Substitutions in a Nanobody Directed at tRNA Sulfurtransferase

The target, tRNA sulfurtransferase (possibly a single domain): MEQKGLLLISGGVDSPVAGKILIDQGIKLTAVHFDLQPYTDDAPAKKCVQLARQLGINHLTIVPMGPAFAAASHVEHRLYFVLTKRMMIKAASDLAKKEGIPFLVTGENLGQVSSQTLTNLSVIDAASPIPVIRPLLAYDKEEIIDLSRKLGLFEVSSGPEVCDVLGPTHPKTRAKIRDVLREEETIMPQKHIDEALSKAVVHDF

The starting nanobody, numbered sequentially like the target: EVQLVESGGGLVQAGGSLRLSCVASGITFRLGRMAWYRQPPGNERDWVATIMFDNTDYADSVKGRFTVSRDNAKNTLYLQMNSLEPEDTATYYCWDYFRGIWGQGTLVTVSS

A model of the two together, with the target as the first chain:
Amino acid sequence: MEQKGLLLISGGVDSPVAGKILIDQGIKLTAVHFDLQPYTDDAPAKKCVQLARQLGINHLTIVPMGPAFAAASHVEHRLYFVLTKRMMIKAASDLAKKEGIPFLVTGENLGQVSSQTLTNLSVIDAASPIPVIRPLLAYDKEEIIDLSRKLGLFEVSSGPEVCDVLGPTHPKTRAKIRDVLREEETIMPQKHIDEALSKAVVHDF
Amino acid sequence: EVQLVESGGGLVQAGGSLRLSCVASGITFRLGRMAWYRQPPGNERDWVATIMFDNTDYADSVKGRFTVSRDNAKNTLYLQMNSLEPEDTATYYCWDYFRGIWGQGTLVTVSS
């Protein structure tokens, strides 16, 4: 049985490297990018198309997630990181289910930013009914950058990007699931996720 | 190319006022989530204020003294700082949540 994963790809350095690690292990990947259209231009999406092609990923879905993130605009600022990540993970799991893909892949790693703690990652994962694989979880920043350069991915990755992990100091490092769920009741995130997915654009290579 | 450039910093006496500007090129503030942060000398960056659509939020230490606003026609984010205290001394940065970029910072020094 061929193992398939859905890579959450951004224009950052981490996710393309995470994808390459699994591809080198013989895992087939498709990709999804959560773009801020219509609030930005298409440059970040074009960057992700380029990265997917360099990785040999033949199927990339671009989801215009800006309105869904905007729906979270009024939340407690310290929870914004966790809430937007949960929305992305839920949207990715919905897409993976539709495509018969059994797990998600992200480039997330521990402690690189104050909001990427084991506690927060656990709360984020609770939004997904399928496993989230993090090949870079224990890697440090220099290791990831070195790999990105060796793979020719660094120059593309260093341009403009959607970056929810370089956020403010003092985000919640220990978000509680009940606080997150309470904020989500005011957002109705599934409704916004469904709308974003309905407007997704597929790139086949 | 997307850039954020802060200006308006300087030396001001306690009790005084200052207005900081953050001019953006290549993005729109109309729909983005933007924030002001400050970094006191020798310390970490602290959140000051956030704006998205018509929603604003402030750190407790600045509520009632600082006002965040924006002018979409000029792609400019503002921070109006009143009743300044020596503890407000810091380098002030603007932050774009959606694009994950910082400005270069503008230094505000509040003297006794």

All structures and binding outcomes described here came from computation, and none was measured.

1. With tyrosine in place of Asn55 in the binder's CDR2, predicted affinity fell. Neither version could be placed reliably on the target, so no contact explained the decline. The starting sequence remained the working design.

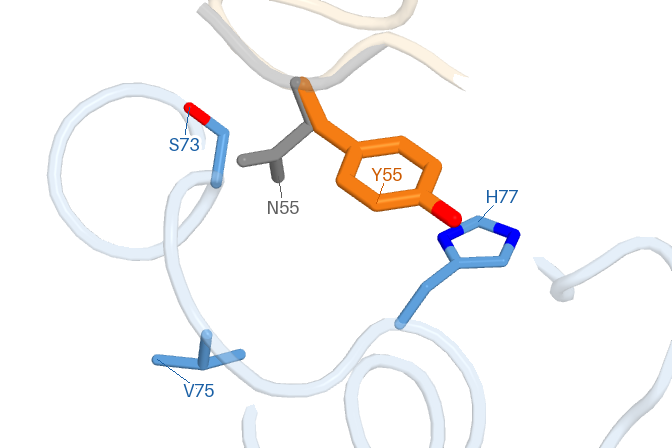
Tyrosine (orange) in place of Asn55 (gray) near target Ser73, Val75 and His77 (blue), with the old binder overlaid on the new pose. In every panel, a dashed line is a polar contact in that particular model; the description keeps to bonds found in a majority of the models.

2. Phenylalanine in place of Leu31 in CDR1, together with glycine in place of Tyr97 in CDR3, had a negative predicted effect. The binder's position stayed uncertain, and neither substitution could be singled out. Both were discarded.

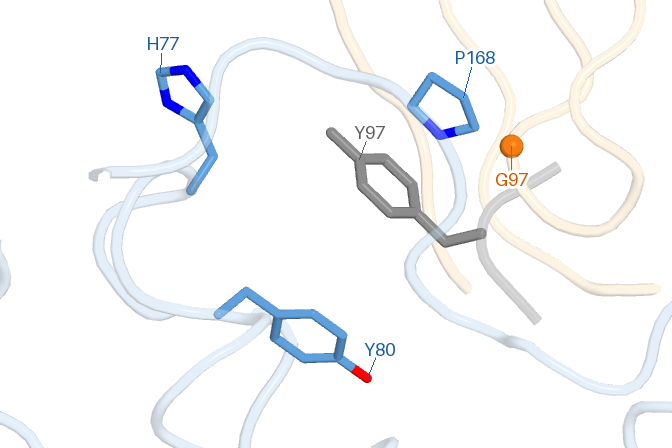
Glycine in place of Tyr97, with target His77, Tyr80 and Pro168.

3. Isoleucine in place of Leu31 and arginine in place of Phe98 weakened the modelled interaction. One substitution reshaped a hydrophobic side chain and the other traded a ring for a charge, but there was no dependable pose to interpret. Neither was kept.

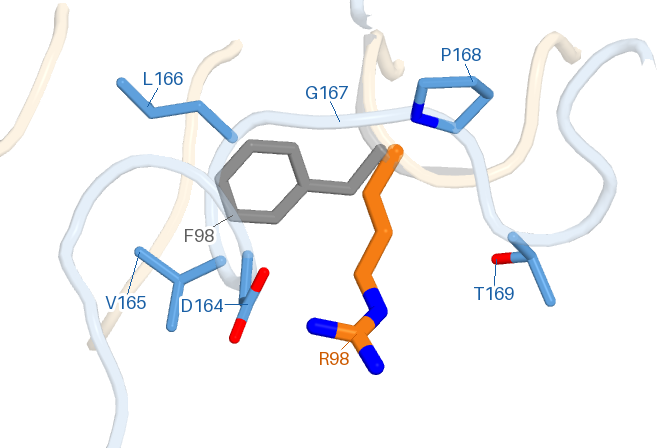
Arginine in place of Phe98 near target Asp164 through Thr169, with the old binder overlaid on the new pose.

4. With threonine in place of Arg30 and valine in place of Tyr97, predicted affinity rose. A defined pose emerged, in which Thr30 rested against target Tyr39 and Val97 against target Phe81. Compact side chains may have let the loops approach these rings, although the two contributions could not be separated. This became the working design.

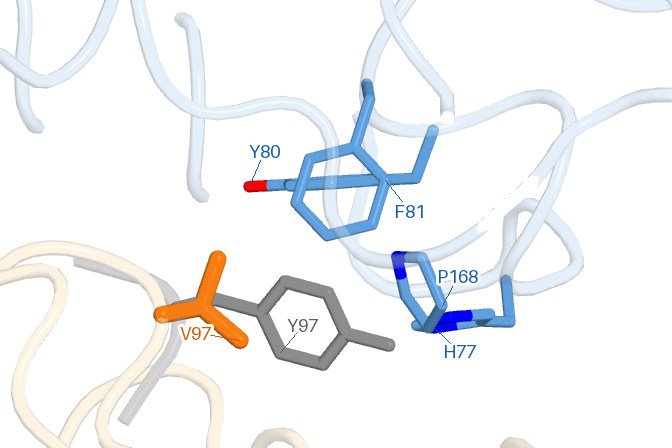
Valine in place of Tyr97, with target His77, Tyr80, Phe81 and Pro168.

5. Phenylalanine in place of Trp95 in CDR3 increased predicted affinity greatly. The tryptophan had lain against target Phe81 and Gly167, whereas the smaller ring met Pro168. Binder Arg99 also gained a salt bridge to target Asp41, suggesting that the loop had settled more favorably in this background. Phe95 joined the working design.

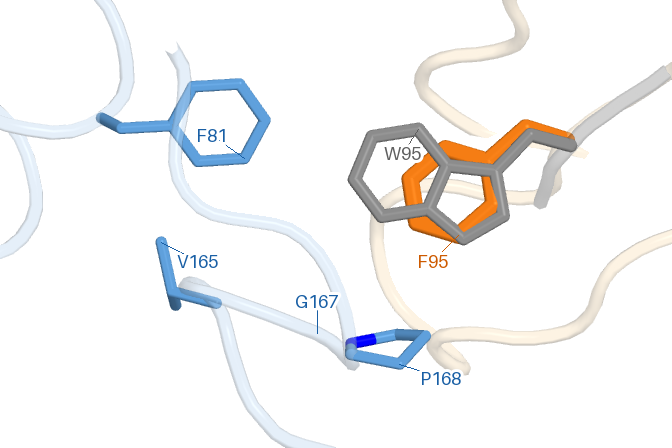
Phenylalanine in place of Trp95, with target Phe81, Val165, Gly167 and Pro168.

6. Phenylalanine in place of Val97 made the modelled interaction much weaker. The side chain moved from target Phe81 to Leu166, and the pose shifted. Binder Phe95 reached target Val165, but binder Phe29 left target Tyr39 and Asp41, and Thr30 lost its backbone hydrogen bond to target Pro38. The ring was probably too bulky to coexist with these CDR1 contacts, and Val97 stayed.

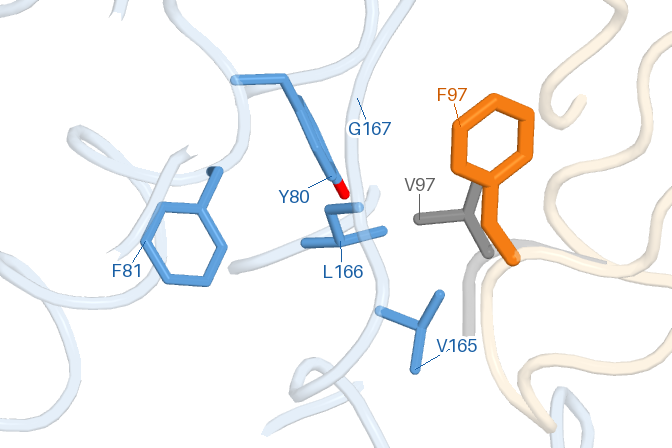
Phenylalanine in place of Val97, with target Tyr80, Phe81 and Val165 through Gly167.

7. With valine in place of Arg33 and phenylalanine in place of Met52, predicted affinity fell sharply. Arg33 had hydrogen-bonded to the backbone of target Ser73 and Val75 and leaned on Tyr80, while Met52 had fitted against target Ala70 and Ser73. No reliable pose remained. Valine's lack of side-chain donors or the rigidity of the new ring could have been responsible, and the pair was rejected.

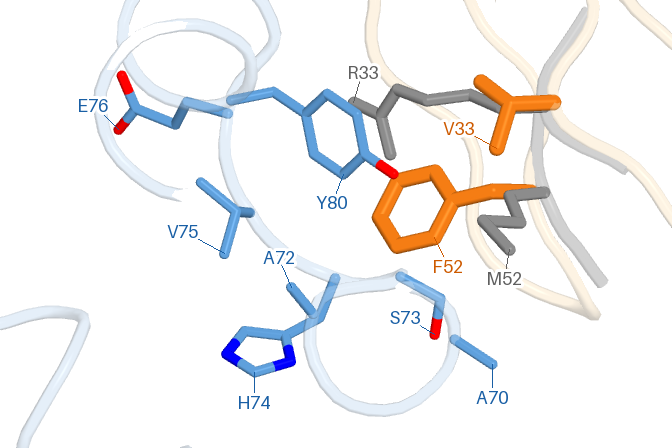
Valine and phenylalanine in place of Arg33 and Met52, overlaid on the earlier pose, with target Ala70, Ala72 through Glu76, and Tyr80.

8. Serine in place of Asn55 had a strongly negative predicted effect. The asparagine had hydrogen-bonded to target Ser73 and nestled against both Ser73 and His74, but the variant had no settled position. Serine can also form hydrogen bonds, though it was perhaps too short to do so here. Asn55 was retained.

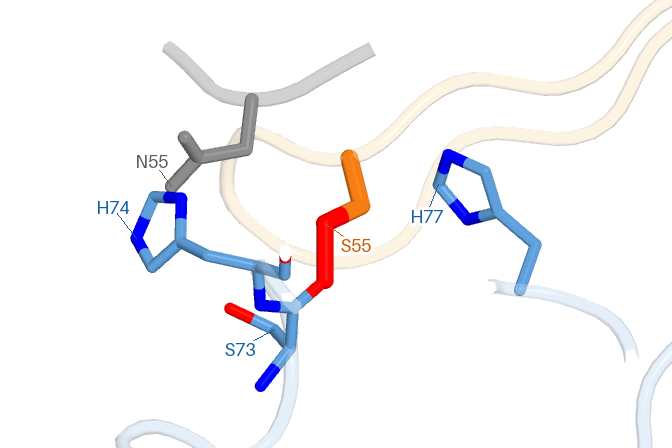
Serine in place of Asn55, with target Ser73, His74 and His77.

9. Valine in place of Thr30, combined with methionine in place of Arg33, decreased predicted affinity greatly. Thr30 had contacted target Tyr39 and bonded to the Pro38 backbone, whereas Val30 only grazed Pro38. Met33 lay against target Tyr80 and Phe81 but could not reproduce arginine's hydrogen bonds. The pose shifted, and binder Trp47 and Thr50 lost their hydrogen bonds to target His77. New nonpolar contacts apparently did not make up for the polar ones, and both substitutions were dropped.

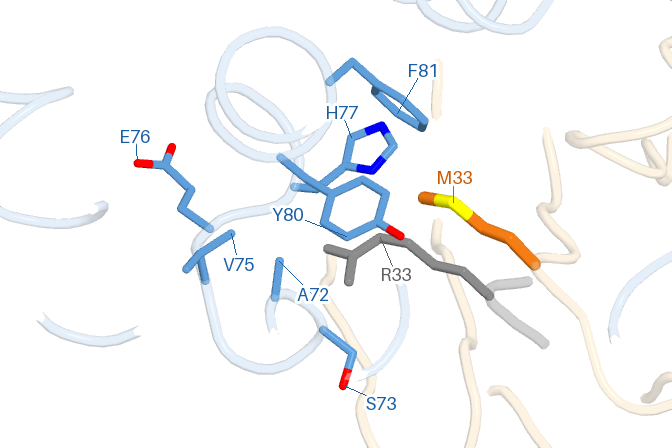
Methionine in place of Arg33, with target Ala72, Ser73, Val75 through His77, Tyr80 and Phe81.

10. With isoleucine in place of Thr30 and tryptophan in place of Asp57, the modelled interaction became far weaker. Ile30 made no lasting contact. Asp57 had touched target Glu76 and hydrogen-bonded to the His77 backbone, but Trp57 lay on His74 in a shifted pose that also lacked the Arg99 salt bridge. Either substitution might have displaced the binder, and the working design was unchanged.

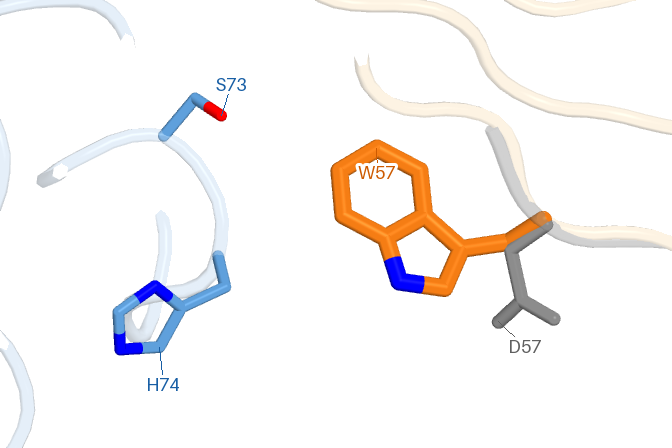
Tryptophan in place of Asp57 near target Ser73 and His74, with the old binder overlaid on the new pose.

11. Glycine in place of Phe29 and tryptophan in place of Phe95 raised predicted affinity. Phe29 had covered target Tyr39, Thr40 and Asp41, whereas Gly29 just brushed Pro38. Residue 95 moved from target Pro168 to Val165 and Gly167. Binder Thr30 gained side contact with target Pro38, Val97 reached target Leu166, and Arg99 exchanged its salt bridge for a hydrogen bond to the target's Tyr39 backbone. This became the working design. It differed from the lower-ranked design 4 only by Gly29, so glycine was favorable alongside Trp95, perhaps by giving the loops room to settle.

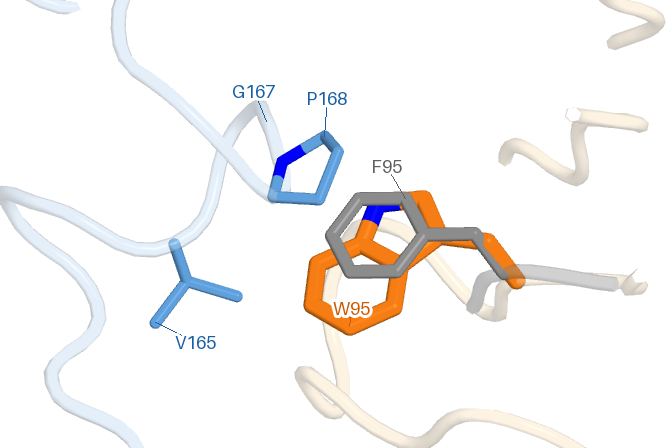
Tryptophan in place of Phe95, with target Val165, Gly167 and Pro168.

12. Tyrosine in place of Gly32 in CDR1 lowered predicted affinity steeply. The glycine had made only glancing contact with target Tyr39, yet the variant could not be positioned with confidence. The site may have lacked room for a ring, and Gly32 was kept.

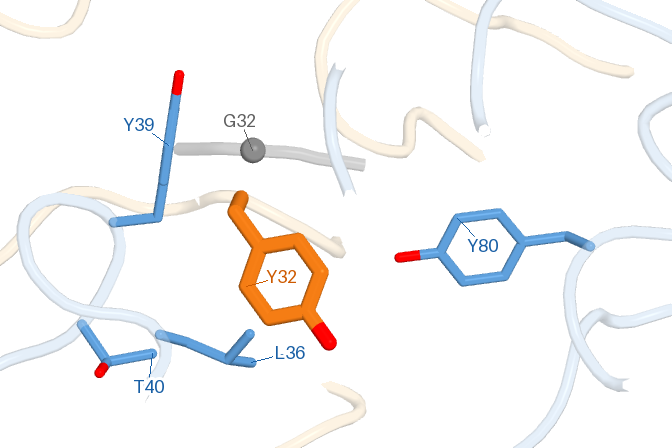
Tyrosine in place of Gly32, with target Leu36, Tyr39, Thr40 and Tyr80.

13. The predicted effect of tryptophan in place of Gly32 was strongly negative. Again, a light contact with target Tyr39 gave way to an undefined pose. Both results suggested that the loop needed glycine's small size or backbone freedom, and the working design stood.

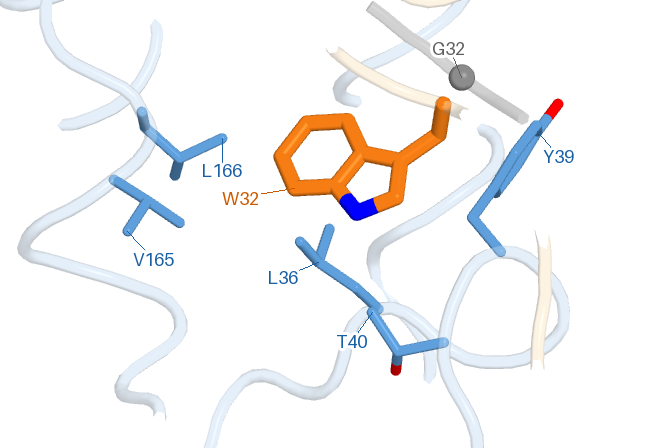
Tryptophan in place of Gly32, with target Leu36, Tyr39, Thr40, Val165 and Leu166.

14. Arginine in place of Asn55 greatly weakened the modelled interaction. It still touched target His74 but lost the contact and hydrogen bond with Ser73. Binder Arg33 also lost its bond to that serine's backbone, and Val97 left target Leu166. Since tyrosine, serine and arginine all fared worse, the site seemed to suit asparagine's particular length and amide group. Asn55 stayed.

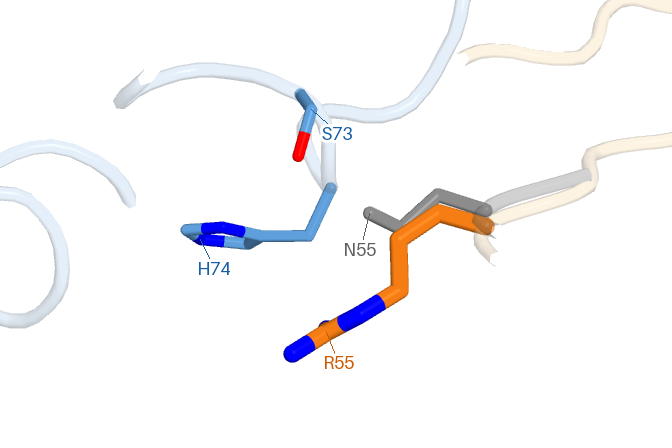
Arginine in place of Asn55, with target Ser73 and His74.

15. With tyrosine in place of Phe53 in CDR2, predicted affinity decreased. The ring still met target Tyr39 and Ser73 and gained a hydrogen bond to Tyr39. However, it left target Ala70, and binder Val97 lost touch with target Leu166. The new bond apparently did not repay the lost nonpolar contact, and Phe53 was retained.

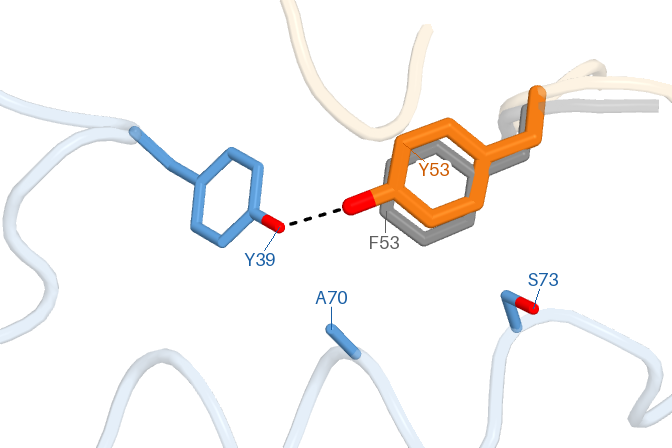
Tyrosine in place of Phe53, with target Tyr39, Ala70 and Ser73.

Design 11 was the best overall, with a confidently modelled interface and a predicted affinity far above that of the start. It carried glycine in place of Phe29, threonine in place of Arg30 and valine in place of Tyr97.

Its sequence: EVQLVESGGGLVQAGGSLRLSCVASGITGTLGRMAWYRQPPGNERDWVATIMFDNTDYADSVKGRFTVSRDNAKNTLYLQMNSLEPEDTATYYCWDVFRGIWGQGTLVTVSS

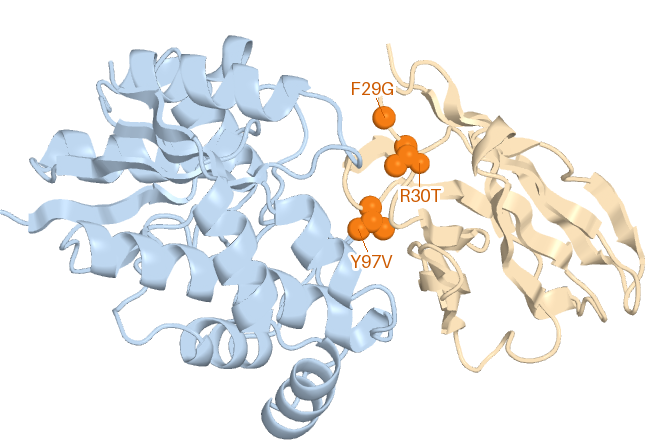
The final complex, with the target in pale blue, the binder in pale orange and side chains differing from the start as orange spheres.

Around target Pro38 and Tyr39, the predictions favored a compact CDR1, with glycine at 29 and 32 and threonine at 30. Along target Ser73 through His77, they favored well-matched polar groups: binder Arg33 and Asp57 bonded to the backbone, Asn55 to Ser73 and Thr50 to His77. Beside these, the nonpolar binder residues Met52 and Phe53 covered target Ala70.

Target Val165 through Pro168 drew hydrophobic partners: a small one at binder position 97 and an aromatic one at 95, where the preferred ring may depend on residue 29. Binder Phe98 spanned target Tyr39, Phe69, Tyr80 and Leu166, and Arg99 held the Tyr39 backbone. The framework contributed untested contacts, with Tyr37 and Trp102 on target Pro168, Trp47 on His77, and Glu44 and Asp46 paired with Lys172.

The predictions disfavored large rings at binder positions 32 and 97, a hydroxyl on Phe53, and every replacement tried for Asn55. Paired substitutions that put nonpolar residues in place of Thr30, Arg33 or Asp57 also lowered predicted affinity.